Reading minibinder mutations against CheW

The target is the bacterial chemotaxis protein CheW.

Target sequence: MSKYTVFTIAGEEFGIELGRVVEVMRPQKATPLPKVPYFVDGVINLRGTIIPVMDLRKRLNVKPSSRKERIIVTKMHGEKMGILVDSVTEIIDIDDSQIAPSPSIFKGLKPEYMSGIGKVKKRLIVILSLDNLLTSEEMIMLDERKEELSPEDLS

Starting minibinder: SFLDELGLDDKTRQALEGIMRKAAIRLYNEGKTEEKDVRKTFKEVVKQMRKVAKKAGSSALNNLNDDEEFELWEDFLEVLVKVSVEIENQ

Structure prediction before any mutation:
């Protein structure tokens, strides 16, 4: 039995294990970084820590569907990474027996973005595979770019 | 947070945040973290916060419109997630 933070993208429900979540926050304007993947908006200053932010709608090639978007700060590849989503709705318990393997394609999503499908009552919740949203090379590049900045330079 | 935008003094704001935090700890410990249960508790939290703000001389939480109530709800969800992470990390 594990707890999941439920969020939405384009009307579909996704889950992230609570142990991978640092916090949820309102959007901040990201400071752009040069030579980063197109789905990375840049960095934000979170109480003295520089954190890169990925727009998950861009990563998954869908249009934003909410003006009440949120950033979920996660642990990805052992580092903090913000993911920008359409909304955050709740925390639920999902037992391992309720998680089915992802099909080859589910609602247009590639299987590498899903670690499973949570079946909770009448709901199908895509369990997001965080570490597959970035390659190790992309994470190293982001770490190098953000280390060239200081929190004082990002007000 | 929406609470930071209401022009409350620091003592009052901290008291209101404390109300949210205590309610979130209770919800988590009781396993009542699905949206239905959280929304029920949110209504109680808003009533408690309104009373505390009034005693401190603030009407900032009176007559919230739908958008303001949504912002406060989102504040409460953020607190619930933060508390849940903190307890899980103990």

Every structure and every effect on binding described here comes from computer predictions of the complex, and none has been measured.

1. What does K82N do in the binder's fourth helix? Prediction: it strongly stabilizes the complex relative to the starting design. The lysine has no lasting partner on CheW, whereas the asparagine rests against target E23 and hydrogen bonds to the backbone of target V24. A short amide seems to have the right reach for this strand. The K82N variant becomes the best design so far.

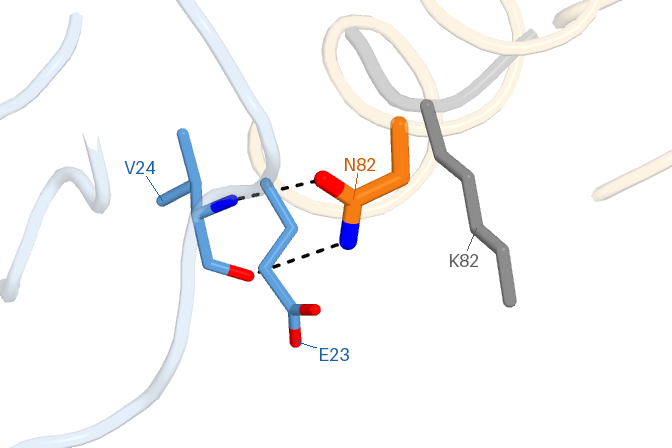
K82N beside target E23 and V24, with the old side chain in gray, the new one in orange and target residues in blue. Here and below, any dashes link polar atoms that lie close in one sampled model; a bond that most other predictions lack is treated as absent in the text.

2. How does E34F, in a binder loop, compare with the best design so far? Prediction: the complex is greatly destabilized. Phenylalanine keeps the contact with target I92 and removes a negative charge near target E90, but neighboring binder T33 loses its backbone-to-backbone hydrogen bond with target I91. The bulky ring may pull the loop out of alignment with that strand. E34 stays.

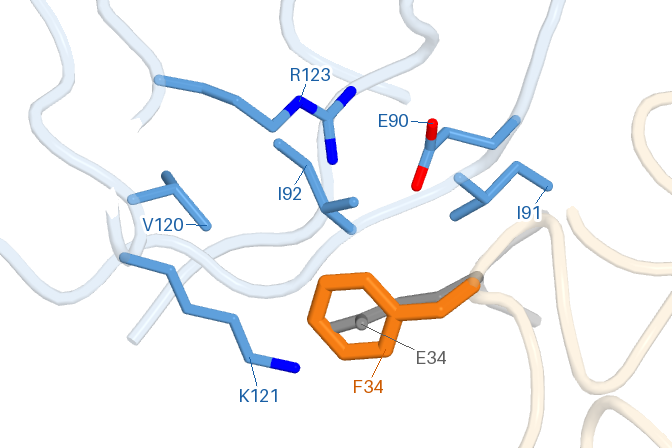
E34F with target E90, I91, I92 and K121.

3. What happens when E74Q removes a charge from helix 4? Prediction: the mutation stabilizes the complex. The glutamate only grazes target K68, R70, S87 and V88, while glutamine settles against S87 and hydrogen bonds to the V88 backbone. An amide can donate a hydrogen bond to a backbone carbonyl and a carboxylate cannot, which probably explains the gain. The best design so far is now E74Q/K82N.

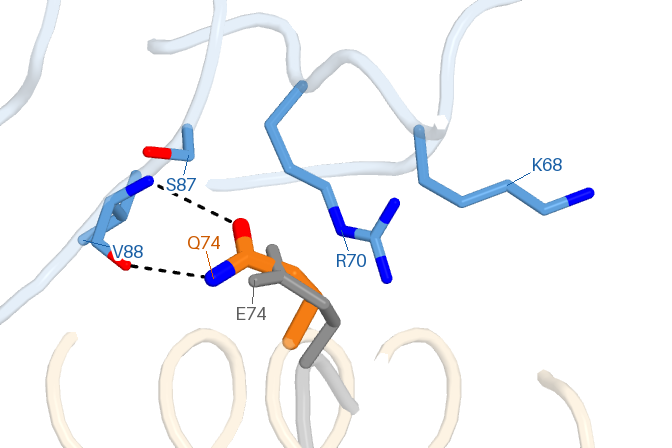
E74Q among target K68, R70, S87 and V88.

4. Does D66E, which lengthens an acidic side chain on helix 4, matter? Prediction: stability is essentially unchanged. Neither residue keeps up a contact with CheW, so the extra reach apparently has nothing to act on. The mutation is not carried forward.

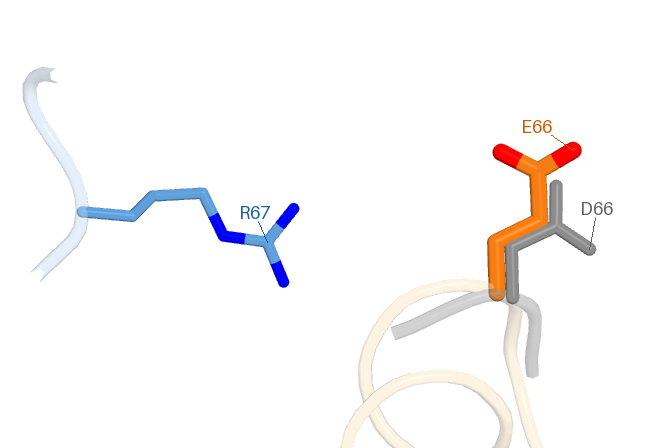
D66E with target R67.

5. What if L77N makes a hydrophobic position on helix 4 polar? Prediction: the complex is about as stable as before. Asparagine lies against target V88 and T89, as leucine does. Further along, binder V81 loses touch with target T5, and binder E88 with target L18, while binder E34 no longer sits close to the like charge of target E90. A large hydrophobic side chain seems unnecessary here, but with no gain, the mutation is set aside.

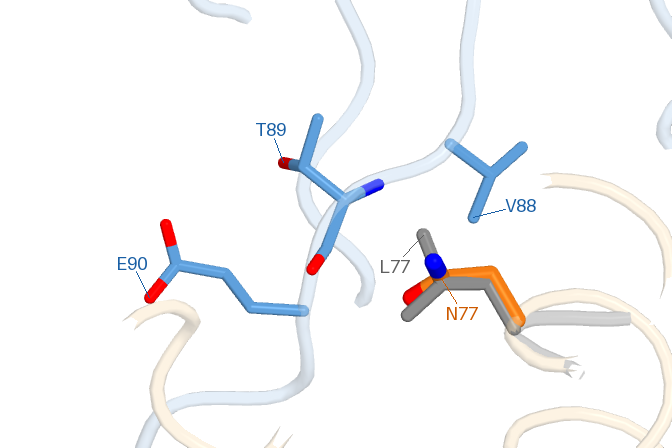
L77N beside target V88, T89 and E90.

6. How does the shorter acid of E71D fare on helix 4? Prediction: it makes no appreciable difference to stability. Aspartate no longer leans on target R26, but it preserves the salt bridge to that arginine and the contact with target K68. Charge may count for more than length at this position. The binder keeps E71.

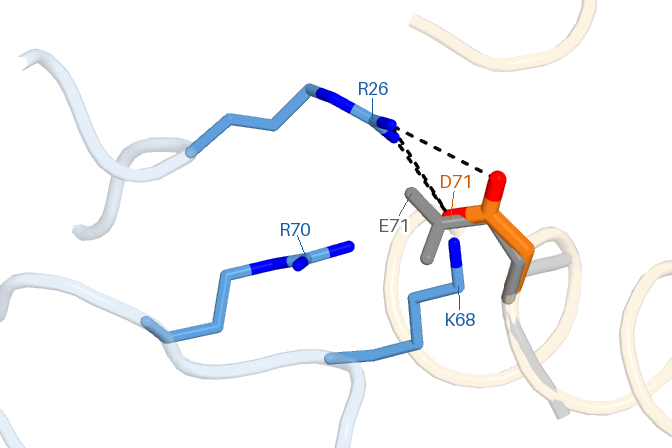
E71D with target R26, K68 and R70.

7. What does A53M do in the binder's third helix? Prediction: it neither stabilizes nor destabilizes the complex noticeably. Alanine and methionine both lack a persistent contact with CheW, so the added hydrophobic surface presumably goes unused. A53 remains.

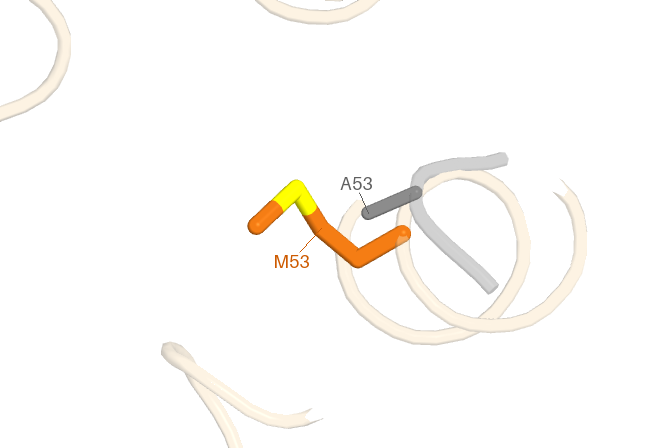
A53M, with no target residue near enough to draw.

8. What follows from placing a ring near the end of helix 4 with E88F? Prediction: stability holds roughly level. Phenylalanine keeps the glutamate's contact with target L18 and also reaches target G19. Meanwhile, binder E34 loses its salt bridge to target K121, and binder Q74 its contact with target S87. These changes may offset one another, and the mutation is dropped.

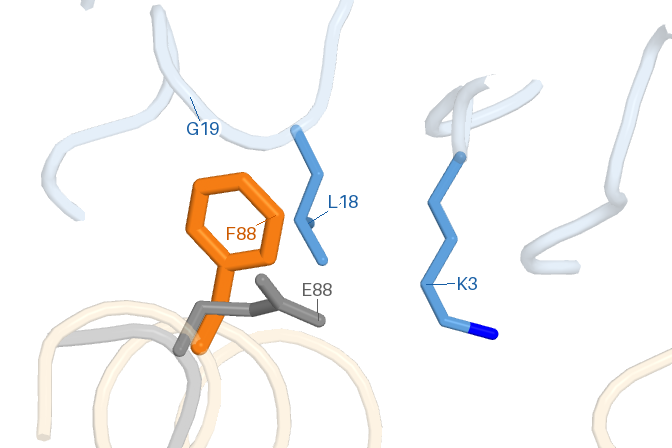
E88F near target K3, L18 and G19.

9. Does the longer acid of D75E change anything on helix 4? Prediction: the effect on the complex is about neutral. Aspartate forms salt bridges with target R26 and R70, whereas glutamate merely brushes R70. In exchange, binder S1 makes a backbone hydrogen bond to target R26, and binder E78 comes to rest against target R70. Other binder residues can apparently compensate around these arginines. D75 is retained.

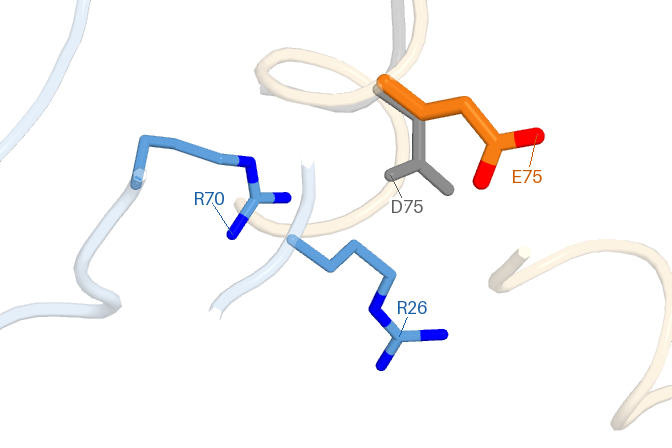
D75E with target R26 and R70.

10. How does CheW accommodate V81M on helix 4? Prediction: the mutation destabilizes the complex. Valine nestles among target T5, V24 and I91. Methionine keeps V24 and I91, gives up T5 and extends to V88 and E90. Surrounding contacts shift too: target R26, for example, gains a salt bridge with binder E78 but loses its bridge with binder E5. The longer side chain probably fits less neatly and nudges the helix, despite its wider reach. V81 stays.

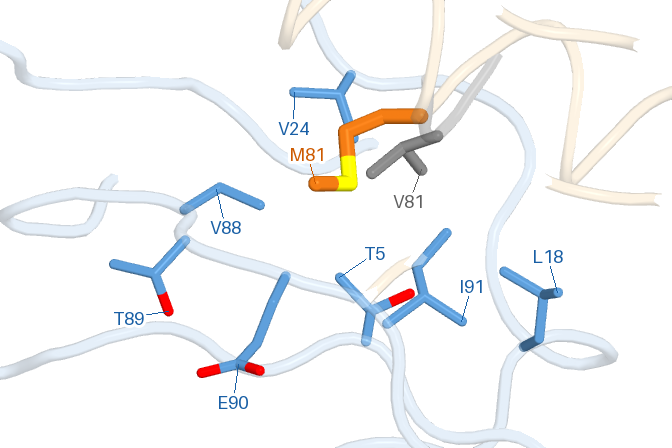
V81M among target T5, V24, V88, E90 and I91.

11. What about V85F, one turn further along the same helix? Prediction: the complex is severely destabilized. Valine sits against the hydrophobic target residues L18 and V21. With phenylalanine, the binder cannot be placed reliably on CheW, so there are no new contacts to interpret. A plausible reason is that the ring is too large for the space. The mutation is rejected.

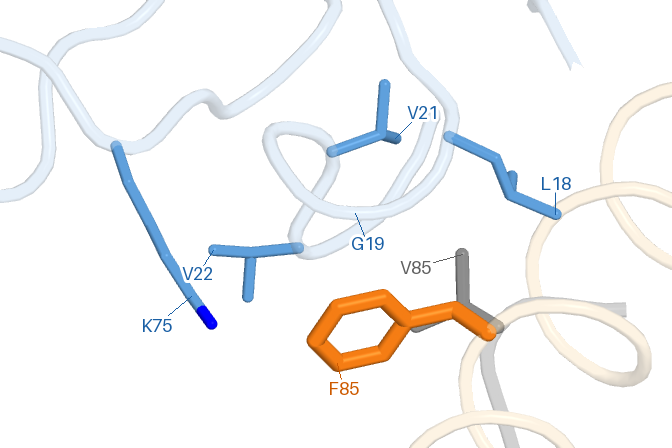
V85F with target L18, G19, V21 and V22.

12. What does reversing a charge in the binder loop with E34R do? Prediction: stability stays about the same. Glutamate touches target I92 and pairs with target K121, but lies near the negative target E90. Arginine gives up all of this and sits near the positive K121 instead. The salt bridge thus looks dispensable, which suggests that the trouble with E34F lies in the disturbed loop backbone. The binder keeps E34.

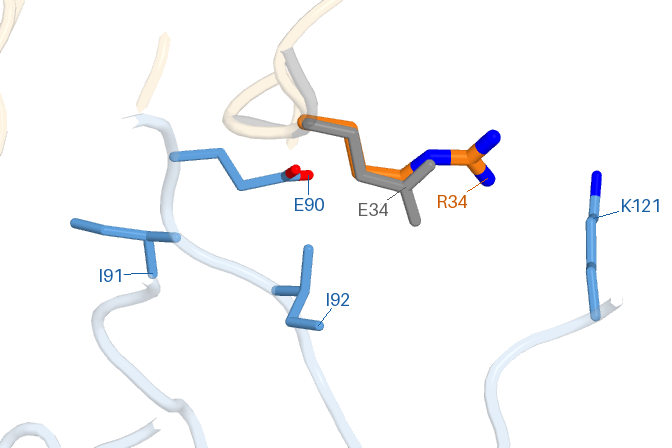
E34R beside target E90, I92 and K121.

13. What if V85A trims this helix 4 side chain to a methyl group? Prediction: the change destabilizes the complex. Alanine still touches target V21 but no longer reaches target L18. Binder N89 gains a hydrogen bond to the V21 backbone, while other contacts lapse, including that of binder Q74 with target S87. Taken with V85F, this suggests a space that alanine underfills and phenylalanine overfills. V85 remains.

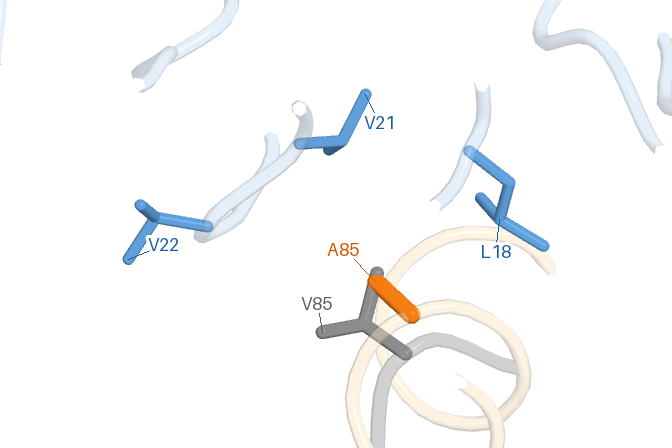
V85A with target L18, V21 and V22.

14. How does L77V, a smaller hydrophobic residue on helix 4, compare? Prediction: the complex is stabilized. Valine touches target V88 and T89, just as leucine and asparagine do, so the local contacts do not explain the gain. Elsewhere, binder E5 gains a salt bridge to target K68, binder F70 trades K68 for target S87, and binder E34 is no longer close to target E90. The compact, branched side chain may let the helix seat differently. The best design so far becomes E74Q/L77V/K82N.

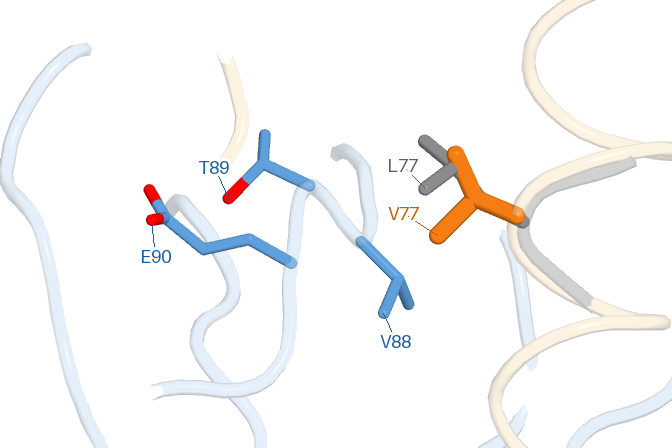
L77V beside target V88, T89 and E90.

15. What happens when F70Q replaces a ring on helix 4 with an amide? Prediction: there is little change in stability. Phenylalanine lies against target R67 and S87, while glutamine meets target K68. That lysine gains a salt bridge with binder D67 and a contact with binder Q74, but loses binder E5. This target loop seems to accept alternative arrangements. F70 is kept.

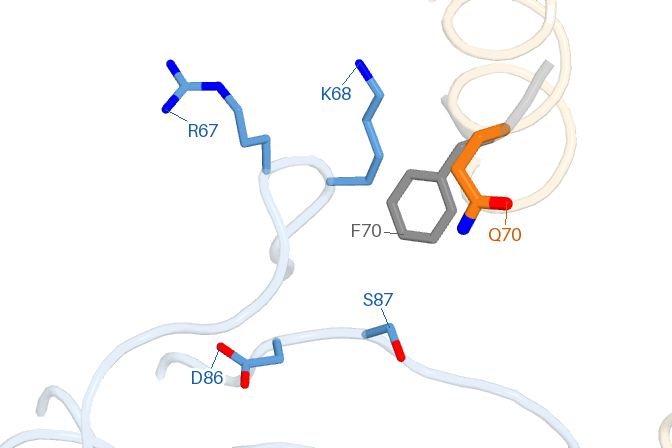
F70Q with target R67, K68, D86 and S87.

16. What is the effect of E71M, an uncharged replacement on helix 4? Prediction: it destabilizes the complex. Glutamate forms salt bridges with target R26 and K68 and a backbone hydrogen bond to target R70. Methionine only rests against K68, and the salt bridges from binder E5 to K68 and from binder D75 to R26 disappear too. Since aspartate is tolerated in design 6, the missing negative charge is the likely cause. E71 stays.

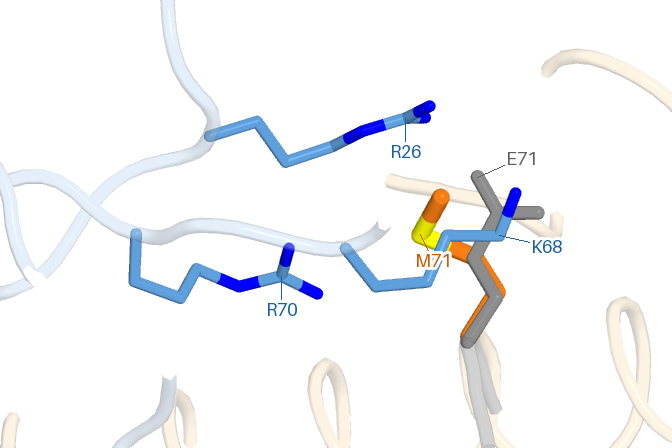
E71M among target R26, K68 and R70.

The best design overall is design 14, E74Q/L77V/K82N, which is predicted to form a far more stable complex than the starting design, with a confidently modelled interface.

Final sequence: SFLDELGLDDKTRQALEGIMRKAAIRLYNEGKTEEKDVRKTFKEVVKQMRKVAKKAGSSALNNLNDDEEFELWQDFVEVLVNVSVEIENQ

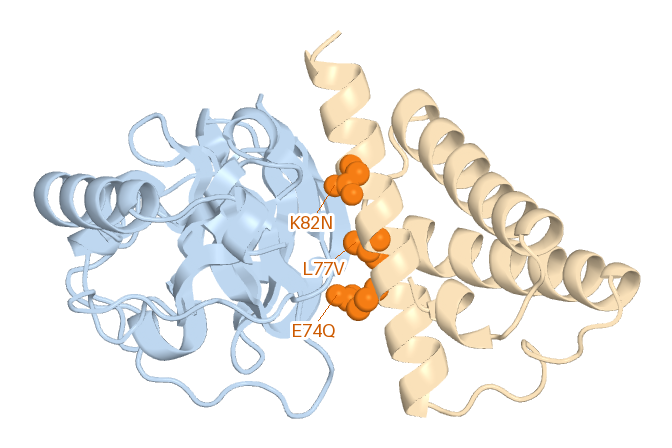
The whole final complex, with CheW in pale blue, the binder in pale orange and the side chains that differ from the start as orange spheres.

So what does CheW want from a binder? The predictions favor a helix that lays compact hydrophobic side chains against it: binder V77 on target V88 and T89, binder V81 among target T5, V24 and I91, and binder V85 on target L18 and V21. Alongside these, they favor amides that hydrogen bond to the backbone of the target's strands, with binder Q74 reaching target V88 and binder N82 reaching target V24.

Opposite the basic patch of target R26, K68 and R70, the predictions favor acidic residues, supplied by binder E5, E71, D75 and E78. Some of these salt bridges can be traded, but binder position 71 appears to need a negative charge. In the binder loop, preserving the backbone pairing of T33 with target I91 seems more important than the charge at position 34.

The changes to avoid, by these predictions, are phenylalanine at binder position 34 or 85, methionine at 71 or 81, and alanine at 85. The substitutions tried at binder positions 53, 66, 70 and 88 make little difference to the predicted stability.